The target is a tetratricopeptide repeat-containing protein from Rickettsia.

Target sequence: MPNSYLEKAITVVNLNKHKEAKENFNLALKYKPNLIVEYEAIINALRKLGNNLRANEFEEKLKILKNYL

Starting antibody Fv, with heavy (HC) and light (LC) chains each numbered sequentially: VH: QVQLQESGPGLVKPSETLSLTCTVSGGSISSSNYYWGWIRQPPGKGLEWIGSIHYSGSTNYNPSLKSRVTISVDTSKNQFSLKMNSMTAADTAVYYCARDKVITFGDFNLIIYLGFDYWGQGTLVTVSS VL: QSALTQPPSVSGAPGQRVAISCTGSSANTAGADAIHWYQQLPRTAPKLLIYGNFNRASGVPDRFSGSQSGTSASLVITGLQPEDEADYFCQSSDYKTYVHVFGTGTKVTVL

Computed backbone of the complex, before any changes:
Amino acid sequence: MPNSYLEKAITVVNLNKHKEAKENFNLALKYKPNLIVEYEAIINALRKLGNNLRANEFEEKLKILKNYL
Amino acid sequence: QVQLQESGPGLVKPSETLSLTCTVSGGSISSSNYYWGWIRQPPGKGLEWIGSIHYSGSTNYNPSLKSRVTISVDTSKNQFSLKMNSMTAADTAVYYCARDKVITFGDFNLIIYLGFDYWGQGTLVTVSS
Amino acid sequence: QSALTQPPSVSGAPGQRVAISCTGSSANTAGADAIHWYQQLPRTAPKLLIYGNFNRASGVPDRFSGSQSGTSASLVITGLQPEDEADYFCQSSDYKTYVHVFGTGTKVTVL
């Protein structure tokens, strides 16, 4: 559920719909207040396990989210 | 110690169905952290992944084999099984069962594969008339 | 099915260094996870050697190491020992399709 709002927000950022992106980022955080912390934990786990390509994907999504906060 | 052991017939006639069972001991098959796989190796050749199953019943198959493969799990017996239809001489191989260690993050629909960390000894299956 | 290409064989004298390459297709690199390495001694089951590109499995000597760069991964054996004579396979998992692919295999010969 929270991940689906995050994915939607990223999609509309790529379409330059920044108001809609912020609304979906806020929904993602409303339903999962620890979203950023868990994203960072996933990135760190992927880095430690050698999954750098997937870690980069999560890191780019997190960077986009942080730009709207 | 977790141990895996393949069992089943070593000889299968052409066009018939192979049926193998893997018995897991020293650990539970009912864990979200593992997939349970079948991998084969024709004599003198490389390894081919056939498919894997989670104890929940969720399966993934090699697309080249999917039409004739079924993998199942019996958690009460701590076992998982392979059925492969329409066997031919090209299917002659050593068949291994193996445990695939994973990390899952369910809220993110994310799975991280850590490799097949335990293997059975393998069983030779010969397809011959 | 994606392919992971390895040299058919490599050789070295005891004490020397050998390296085994594992090269994926572009489809394999697009959805690929990390690379794992297995050692298969003659007439035995494969054994997990390296997982996640560079992590040694329990009990694996530190003369075995792995790395990954771009579409390619490598297994390096330093201080080559007679008991290292075996077949070596790389393996990848596609995190979008859940398909697992083994490399073509490399026979290491100790001279």

All structures and binding outcomes described here were predicted by a model, and none was measured.

In round 1, predicted binding improved after HC L114A with LC K96Y. HC L114, in CDR-H3, had rested against target L49, which the smaller alanine only grazed. In CDR-L3, a lysine with no regular partner became a tyrosine just reaching target F58. The neighbouring LC Y95 left target R54 to pack on L46 and hydrogen-bond to N51. That rearrangement may have helped, though neither substitution was tested alone. The pair was kept, and this design became the parent.

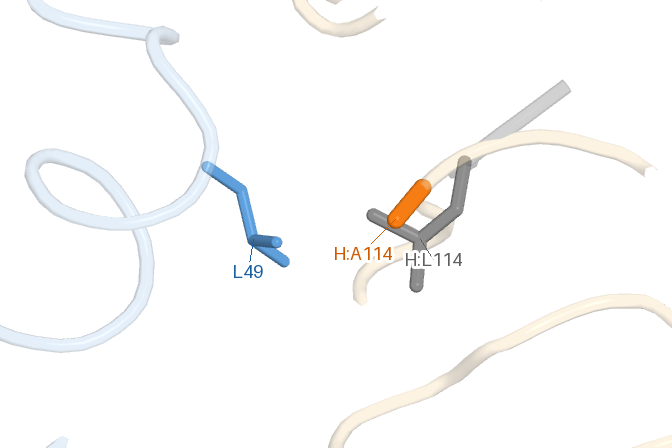
HC L114A beside target L49, with the old side chain in gray, the new one in orange and the target in blue. Dashes in these pictures mark polar contacts in a single prediction; the text counts only contacts that most of the models share.

Round 2 tried HC F105I/F108L/L110I with LC A34D, and the target was predicted to be held about as tightly as before. The two CDR-H3 phenylalanines had covered target L35, E38, Y39, A41, I42 and A45. In a shifted pose, their replacements reached only V37, E38 and A41, and HC D107 lost its salt bridge to target K32. Possibly in compensation, HC I110 packed on target E38 as well as I42, and LC D34 paired with target R54. The parent was retained.

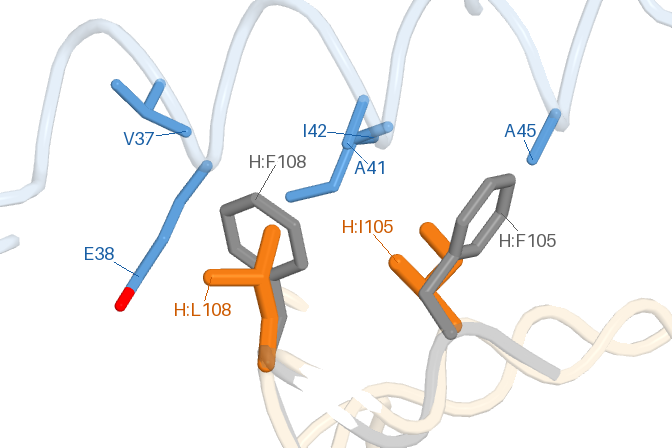
HC F105I/F108L near target V37, E38, A41 and I42, with the old binder laid onto the new pose.

Round 3 evaluated HC F108I/N109Y with LC A32G, giving a far looser predicted binder than the parent. HC F108 had lain against target L35, E38, Y39 and I42, HC N109 had brushed target N3, and the LC A32 backbone had hydrogen-bonded to target N51. The variant could not be placed reliably, so loss of the broad aromatic face is only a plausible cause.

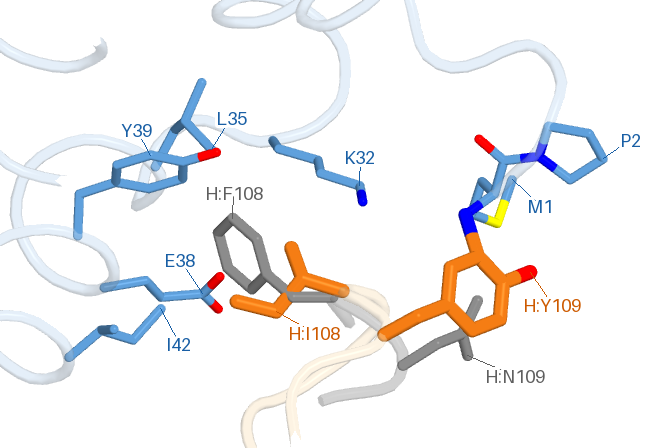
HC F108I/N109Y with target K32, L35, E38, Y39 and I42.

In round 4, HC I103Y with LC A30D rendered the modelled binder about as sticky as the parent. The CDR-H3 tyrosine packed on target A45 and L49, where isoleucine had hardly reached A45, but HC I112 lost its contact with L49. The CDR-L1 aspartate formed a salt bridge with target R54 while approaching the like-charged E57. Gains and costs may have cancelled, and neither substitution was kept.

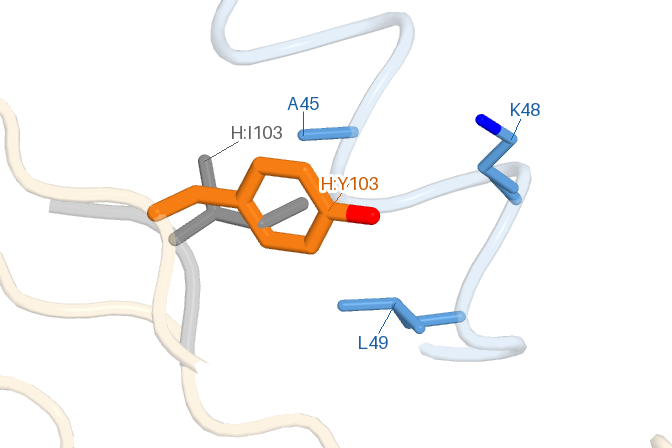
HC I103Y beside target A45, K48 and L49.

HC F105L/F108V with LC A30L/Y95F, in round 5, greatly weakened predicted binding. Both CDR-H3 rings gave way to smaller aliphatic groups, and LC Y95, which had hydrogen-bonded to target N51, lost its hydroxyl. LC A30 had no stable contact to lose. No dependable pose emerged, but thinner coverage of the target helix around I42 could have contributed.

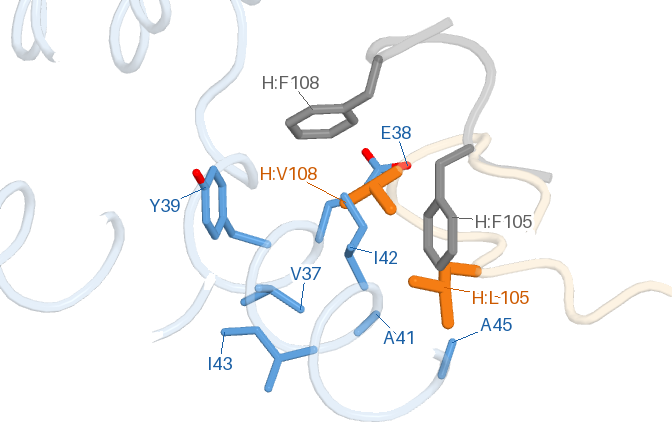
HC F105L/F108V near target E38, Y39, A41 and I42, with the variant laid onto the parent's pose.

According to the model, round 6's HC I103F/F108S/I112W with LC D33Y sharply diminished binding. A small polar serine replaced the ring at HC 108, bulky tryptophan replaced an isoleucine fitted against target L46 and L49, and LC 33 lost the charge that paired with target R54. Any of these could have hurt, and the uncertain structure did not separate them.

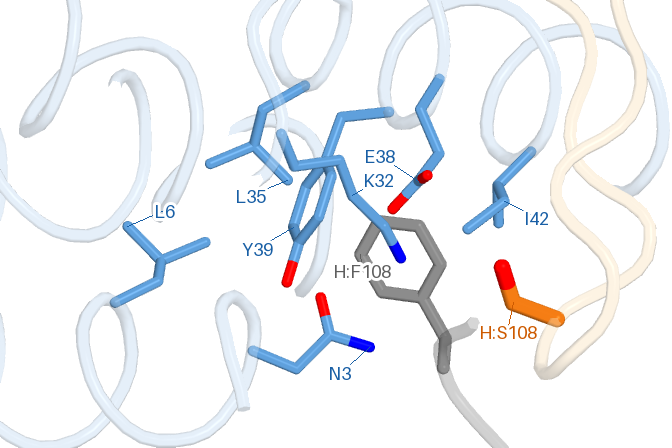
HC F108S among target L35, E38, Y39 and I42.

In round 7, computed binding after HC F108H with LC D33S was much reduced. Histidine still packed on target E38, Y39 and I42 and added a hydrogen bond to E38, but lost L35. The serine gave up the salt bridge to target R54 and only skimmed N51. A more polar ring may suit this largely hydrophobic patch poorly, although the missing charge pair could also account for the loss.

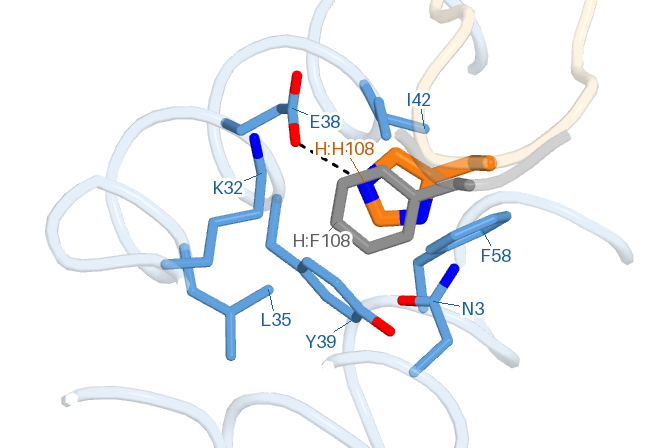
HC F108H with target L35, E38, Y39, I42 and F58.

With round 8's HC I112T and LC A34Y/Y95L, the target was expected to be held far more weakly. HC I112 and LC Y95 had both packed on target L46, so a polar threonine and a shorter leucine may have loosened the same patch from two sides. LC 34 also acquired a large ring close to target N51. The variant's placement was too uncertain to check either idea.

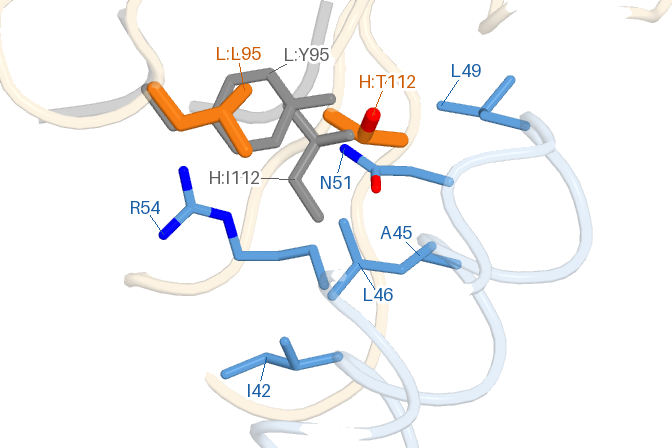
HC I112T and LC Y95L near target L46, L49 and N51, with the variant laid onto the parent's pose.

Round 9 tested HC D107P with LC N53D/N55Y, and the result was a much looser binder in the prediction. HC D107 had made a salt bridge to target K32 and a backbone hydrogen bond to N3. Proline, lacking both charge and an amide hydrogen, made neither. In a different pose, CDR-L2 gained bonds from LC D53 to target N51 and R54, and from LC Y55 to the target L49 backbone. These apparently could not offset what was lost.

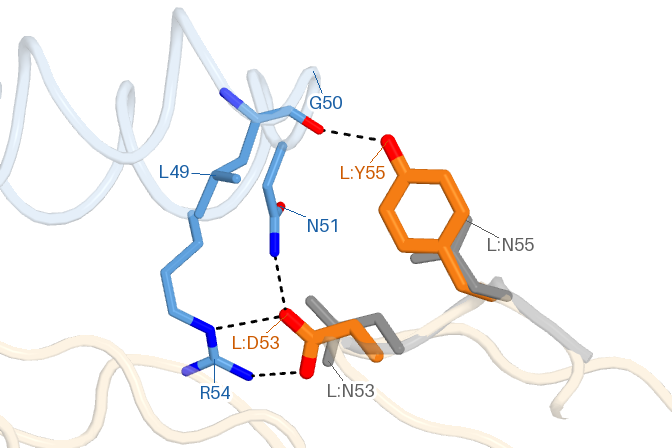
LC N53D/N55Y with target L49, G50, N51 and R54, the old binder laid onto the new pose.

In round 10, HC I103E with LC A32Q made the binder no more or less sticky in the model. Glutamate, like isoleucine, merely brushed target A45, which may be why the charge was tolerated. LC 32 exchanged its backbone hydrogen bond to target N51 for a glancing contact with R54, while packing on target L49 passed from HC I112 to LC A34. The round 1 design remained the parent.

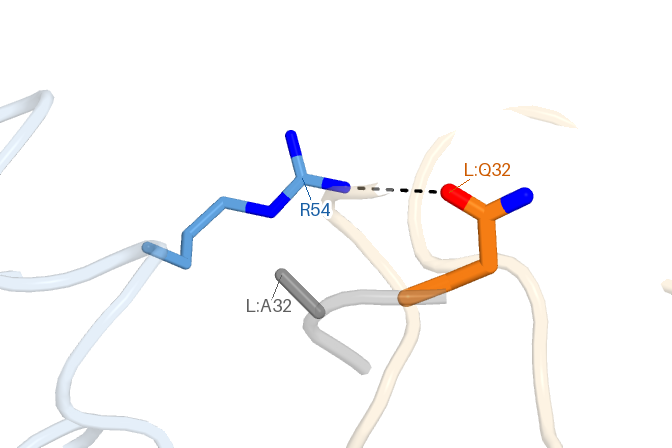
LC A32Q beside target R54, with the old binder laid onto the new pose.

HC D107T/I112M with LC N53M/Y95A, in round 11, severely weakened predicted binding. The set removed the charge facing target K32 and the tyrosine that met L46 and N51. It also put flexible methionines at sites near target L49 and G50. No reliable complex was obtained, so the damage could not be assigned to one substitution.

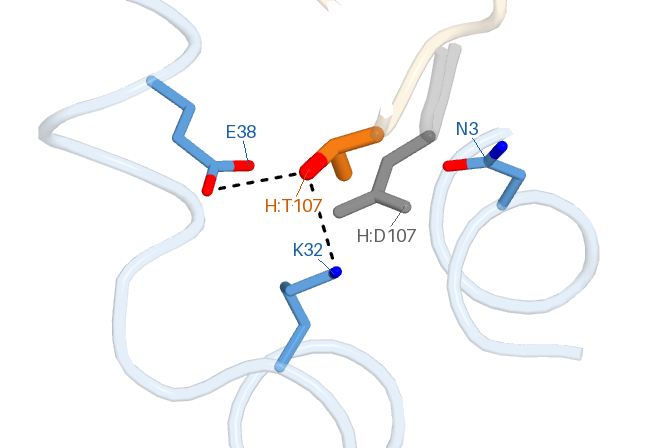
HC D107T with target N3, K32 and E38.

The model indicated that round 12's HC F105M/D107L with LC A30P/G52A greatly diminished binding. The two LC positions had made little or no contact, whereas the HC substitutions removed a well-packed ring and the partner of target K32. The pose was unresolved. Proline, threonine and leucine at HC 107 had now all accompanied large losses, suggesting a role for aspartate without isolating it.

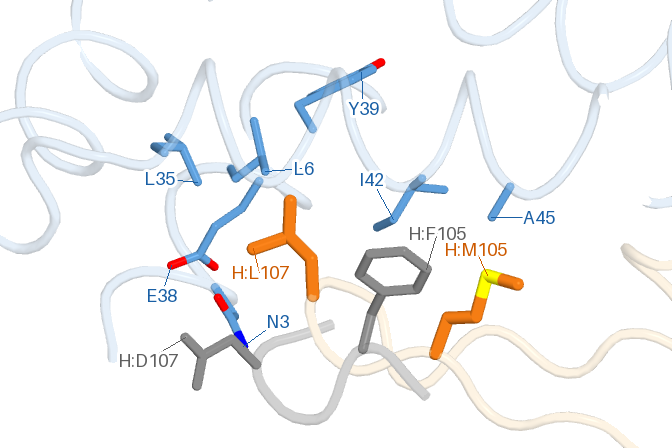
HC F105M/D107L near target N3, E38, I42 and A45.

In round 13, predicted binding after HC F105I/F108L fell steeply. The pose changed, with isoleucine packing only on target A41 and leucine on V37 and E38. Hydrophobicity alone therefore seemed insufficient to replace this pair of rings. The same substitutions had been tolerated in round 2, implying that HC L110I, LC A34D or both had compensated there.

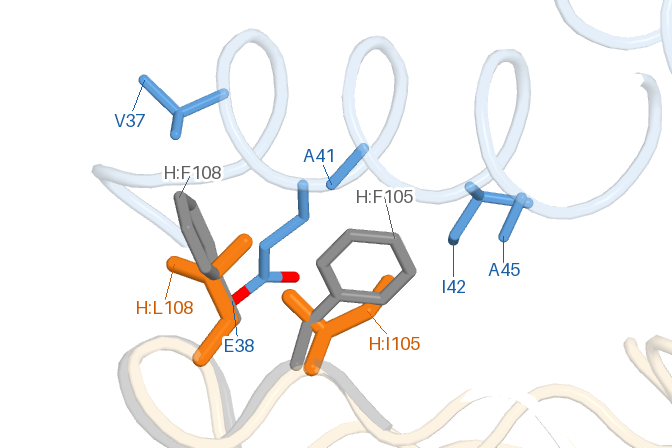
HC F105I/F108L with target V37, E38, A41, I42 and A45, the old binder laid onto the new pose.

With HC I103Y and LC A34S/I35V in round 14, the target was predicted to be held more tightly. The tyrosine again extended onto target A45 and L49. LC 34, previously just touching target N51, now hydrogen-bonded to the L49 backbone, a job suited to serine's small hydroxyl. LC 35 remained out of contact, and LC Y95 lost its bond to target N51. Since HC I103Y had brought no net gain in round 4, its new companions may have mattered. All three substitutions entered the new parent.

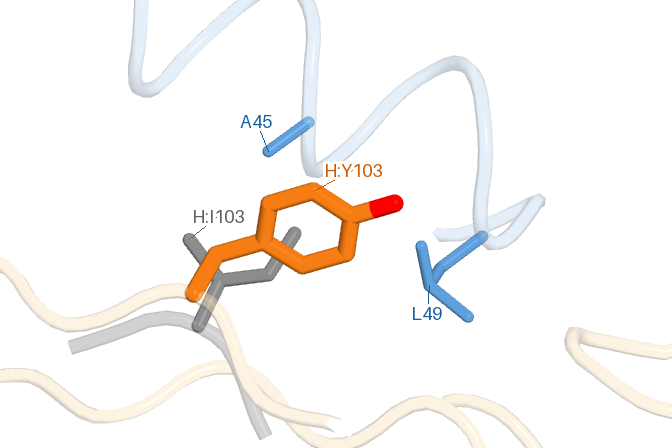
HC I103Y beside target A45 and L49.

Round 15 evaluated HC G106P with LC A30D/G31I/D33S, yielding a tighter predicted binder than that parent. The salt bridge to target R54 moved from LC 33 to LC D30, which also hydrogen-bonded to target N51. This replacement partner may explain why LC D33S was acceptable here, although round 7 had also altered HC F108. Neither HC P106 nor LC I31 made lasting contact, but replacing glycines might have steadied their loops. HC F108 additionally reached target F58. The whole set was carried forward.

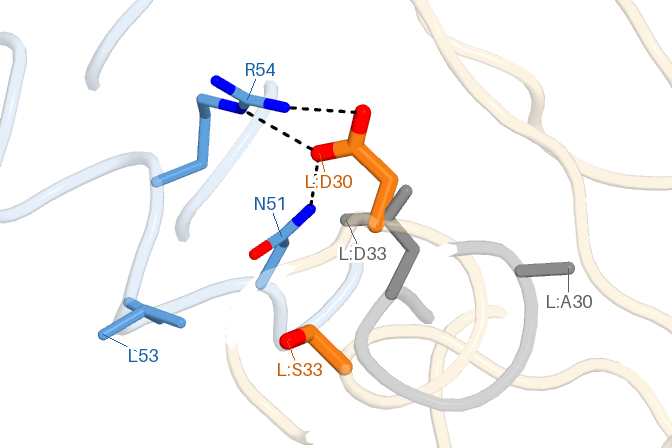
LC A30D/D33S with target N51, L53 and R54.

In round 16, HC Y113V with LC D30Y/Y96W left the modelled binder far less sticky. LC Y30 made neither of the aspartate's bonds to target N51 and R54. LC 96 moved its packing from target R54 to F58, and HC F108 lost that F58 contact. HC 113 grazed target L49 before and after. Stripping target R54 of both its charge partner and its aromatic neighbour seemed the likeliest cause.

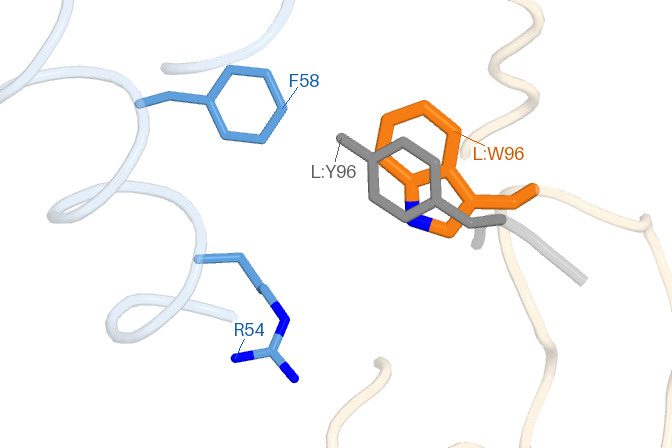
LC Y96W with target R54 and F58.

HC Y103G with LC D30S/F54D, in round 17, strongly weakened computed binding. Glycine abandoned target A45 and L49, and the CDR-L2 aspartate lost the ring's contact with target G50. LC S30 made a backbone hydrogen bond to target R54 but could not form the salt bridge. The pose shifted and other packing was lost, plausibly because several supports had gone at once.

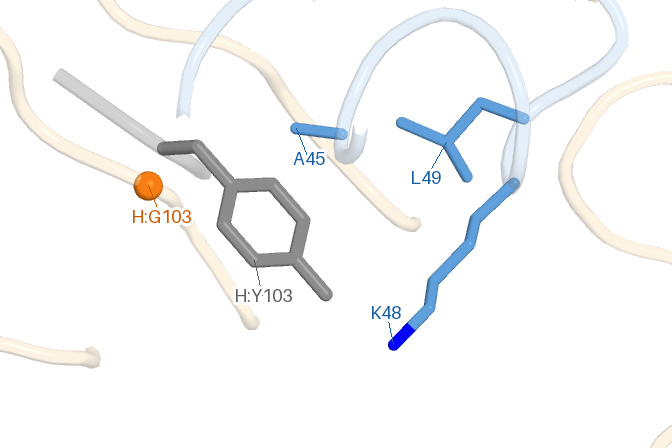
HC Y103G beside target A45, K48 and L49.

By the model's account, round 18's HC F105V/Y113I with LC S33V/N53S greatly diminished binding. HC F105 had covered target E38, A41 and I42, and LC N53 had hydrogen-bonded to the target G50 backbone. The other two positions had touched only lightly. The shorter side chains may have fallen out of reach, but there was no trustworthy pose to confirm it, and the parent stood.

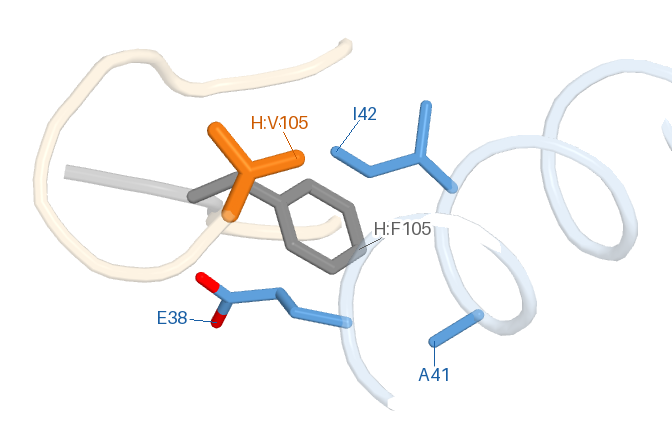
HC F105V near target E38, A41 and I42, with the variant laid onto the parent's pose.

The best design came from round 15 and carried HC I103Y/G106P/L114A with LC A30D/G31I/D33S/A34S/I35V/K96Y. It was predicted to bind far better than the starting antibody, with moderate confidence in its interface.

Final sequence: VH: QVQLQESGPGLVKPSETLSLTCTVSGGSISSSNYYWGWIRQPPGKGLEWIGSIHYSGSTNYNPSLKSRVTISVDTSKNQFSLKMNSMTAADTAVYYCARDKVYTFPDFNLIIYAGFDYWGQGTLVTVSS VL: QSALTQPPSVSGAPGQRVAISCTGSSANTDIASSVHWYQQLPRTAPKLLIYGNFNRASGVPDRFSGSQSGTSASLVITGLQPEDEADYFCQSSDYYTYVHVFGTGTKVTVL

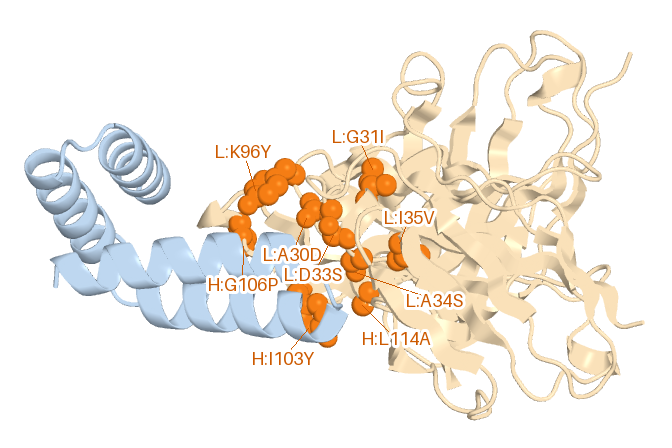
The whole final complex, with the target in pale blue, the binder in pale orange and side chains that differ from the start as orange spheres.

Against this target, the predictions favored a CDR-H3 that laid large hydrophobic side chains along the helical surface. HC F108 covered target L35, E38, Y39, I42 and F58, HC F105 covered target E38, A41 and I42, and HC Y103 reached target A45 and L49. Aliphatic HC L110 and HC I112 filled in at target I42 and L46, while alanine sufficed at HC 114.

Around that core, they favored an aspartate at HC 107 for target K32 and another in CDR-L1 for target R54, at LC 30 in the best design. Polar LC S34, LC N53 and LC N55 bonded to the target backbone from K48 to G50. Aromatic LC Y51, LC F54, LC Y95 and LC Y96 packed on target L49, G50, L46 and R54, respectively.

Since substitutions were tested in groups, the warnings are inferences. The predictions generally disfavored shrinking the CDR-H3 rings or making them polar, replacing HC D107, HC I112 or LC Y95, and leaving target R54 without an acidic partner.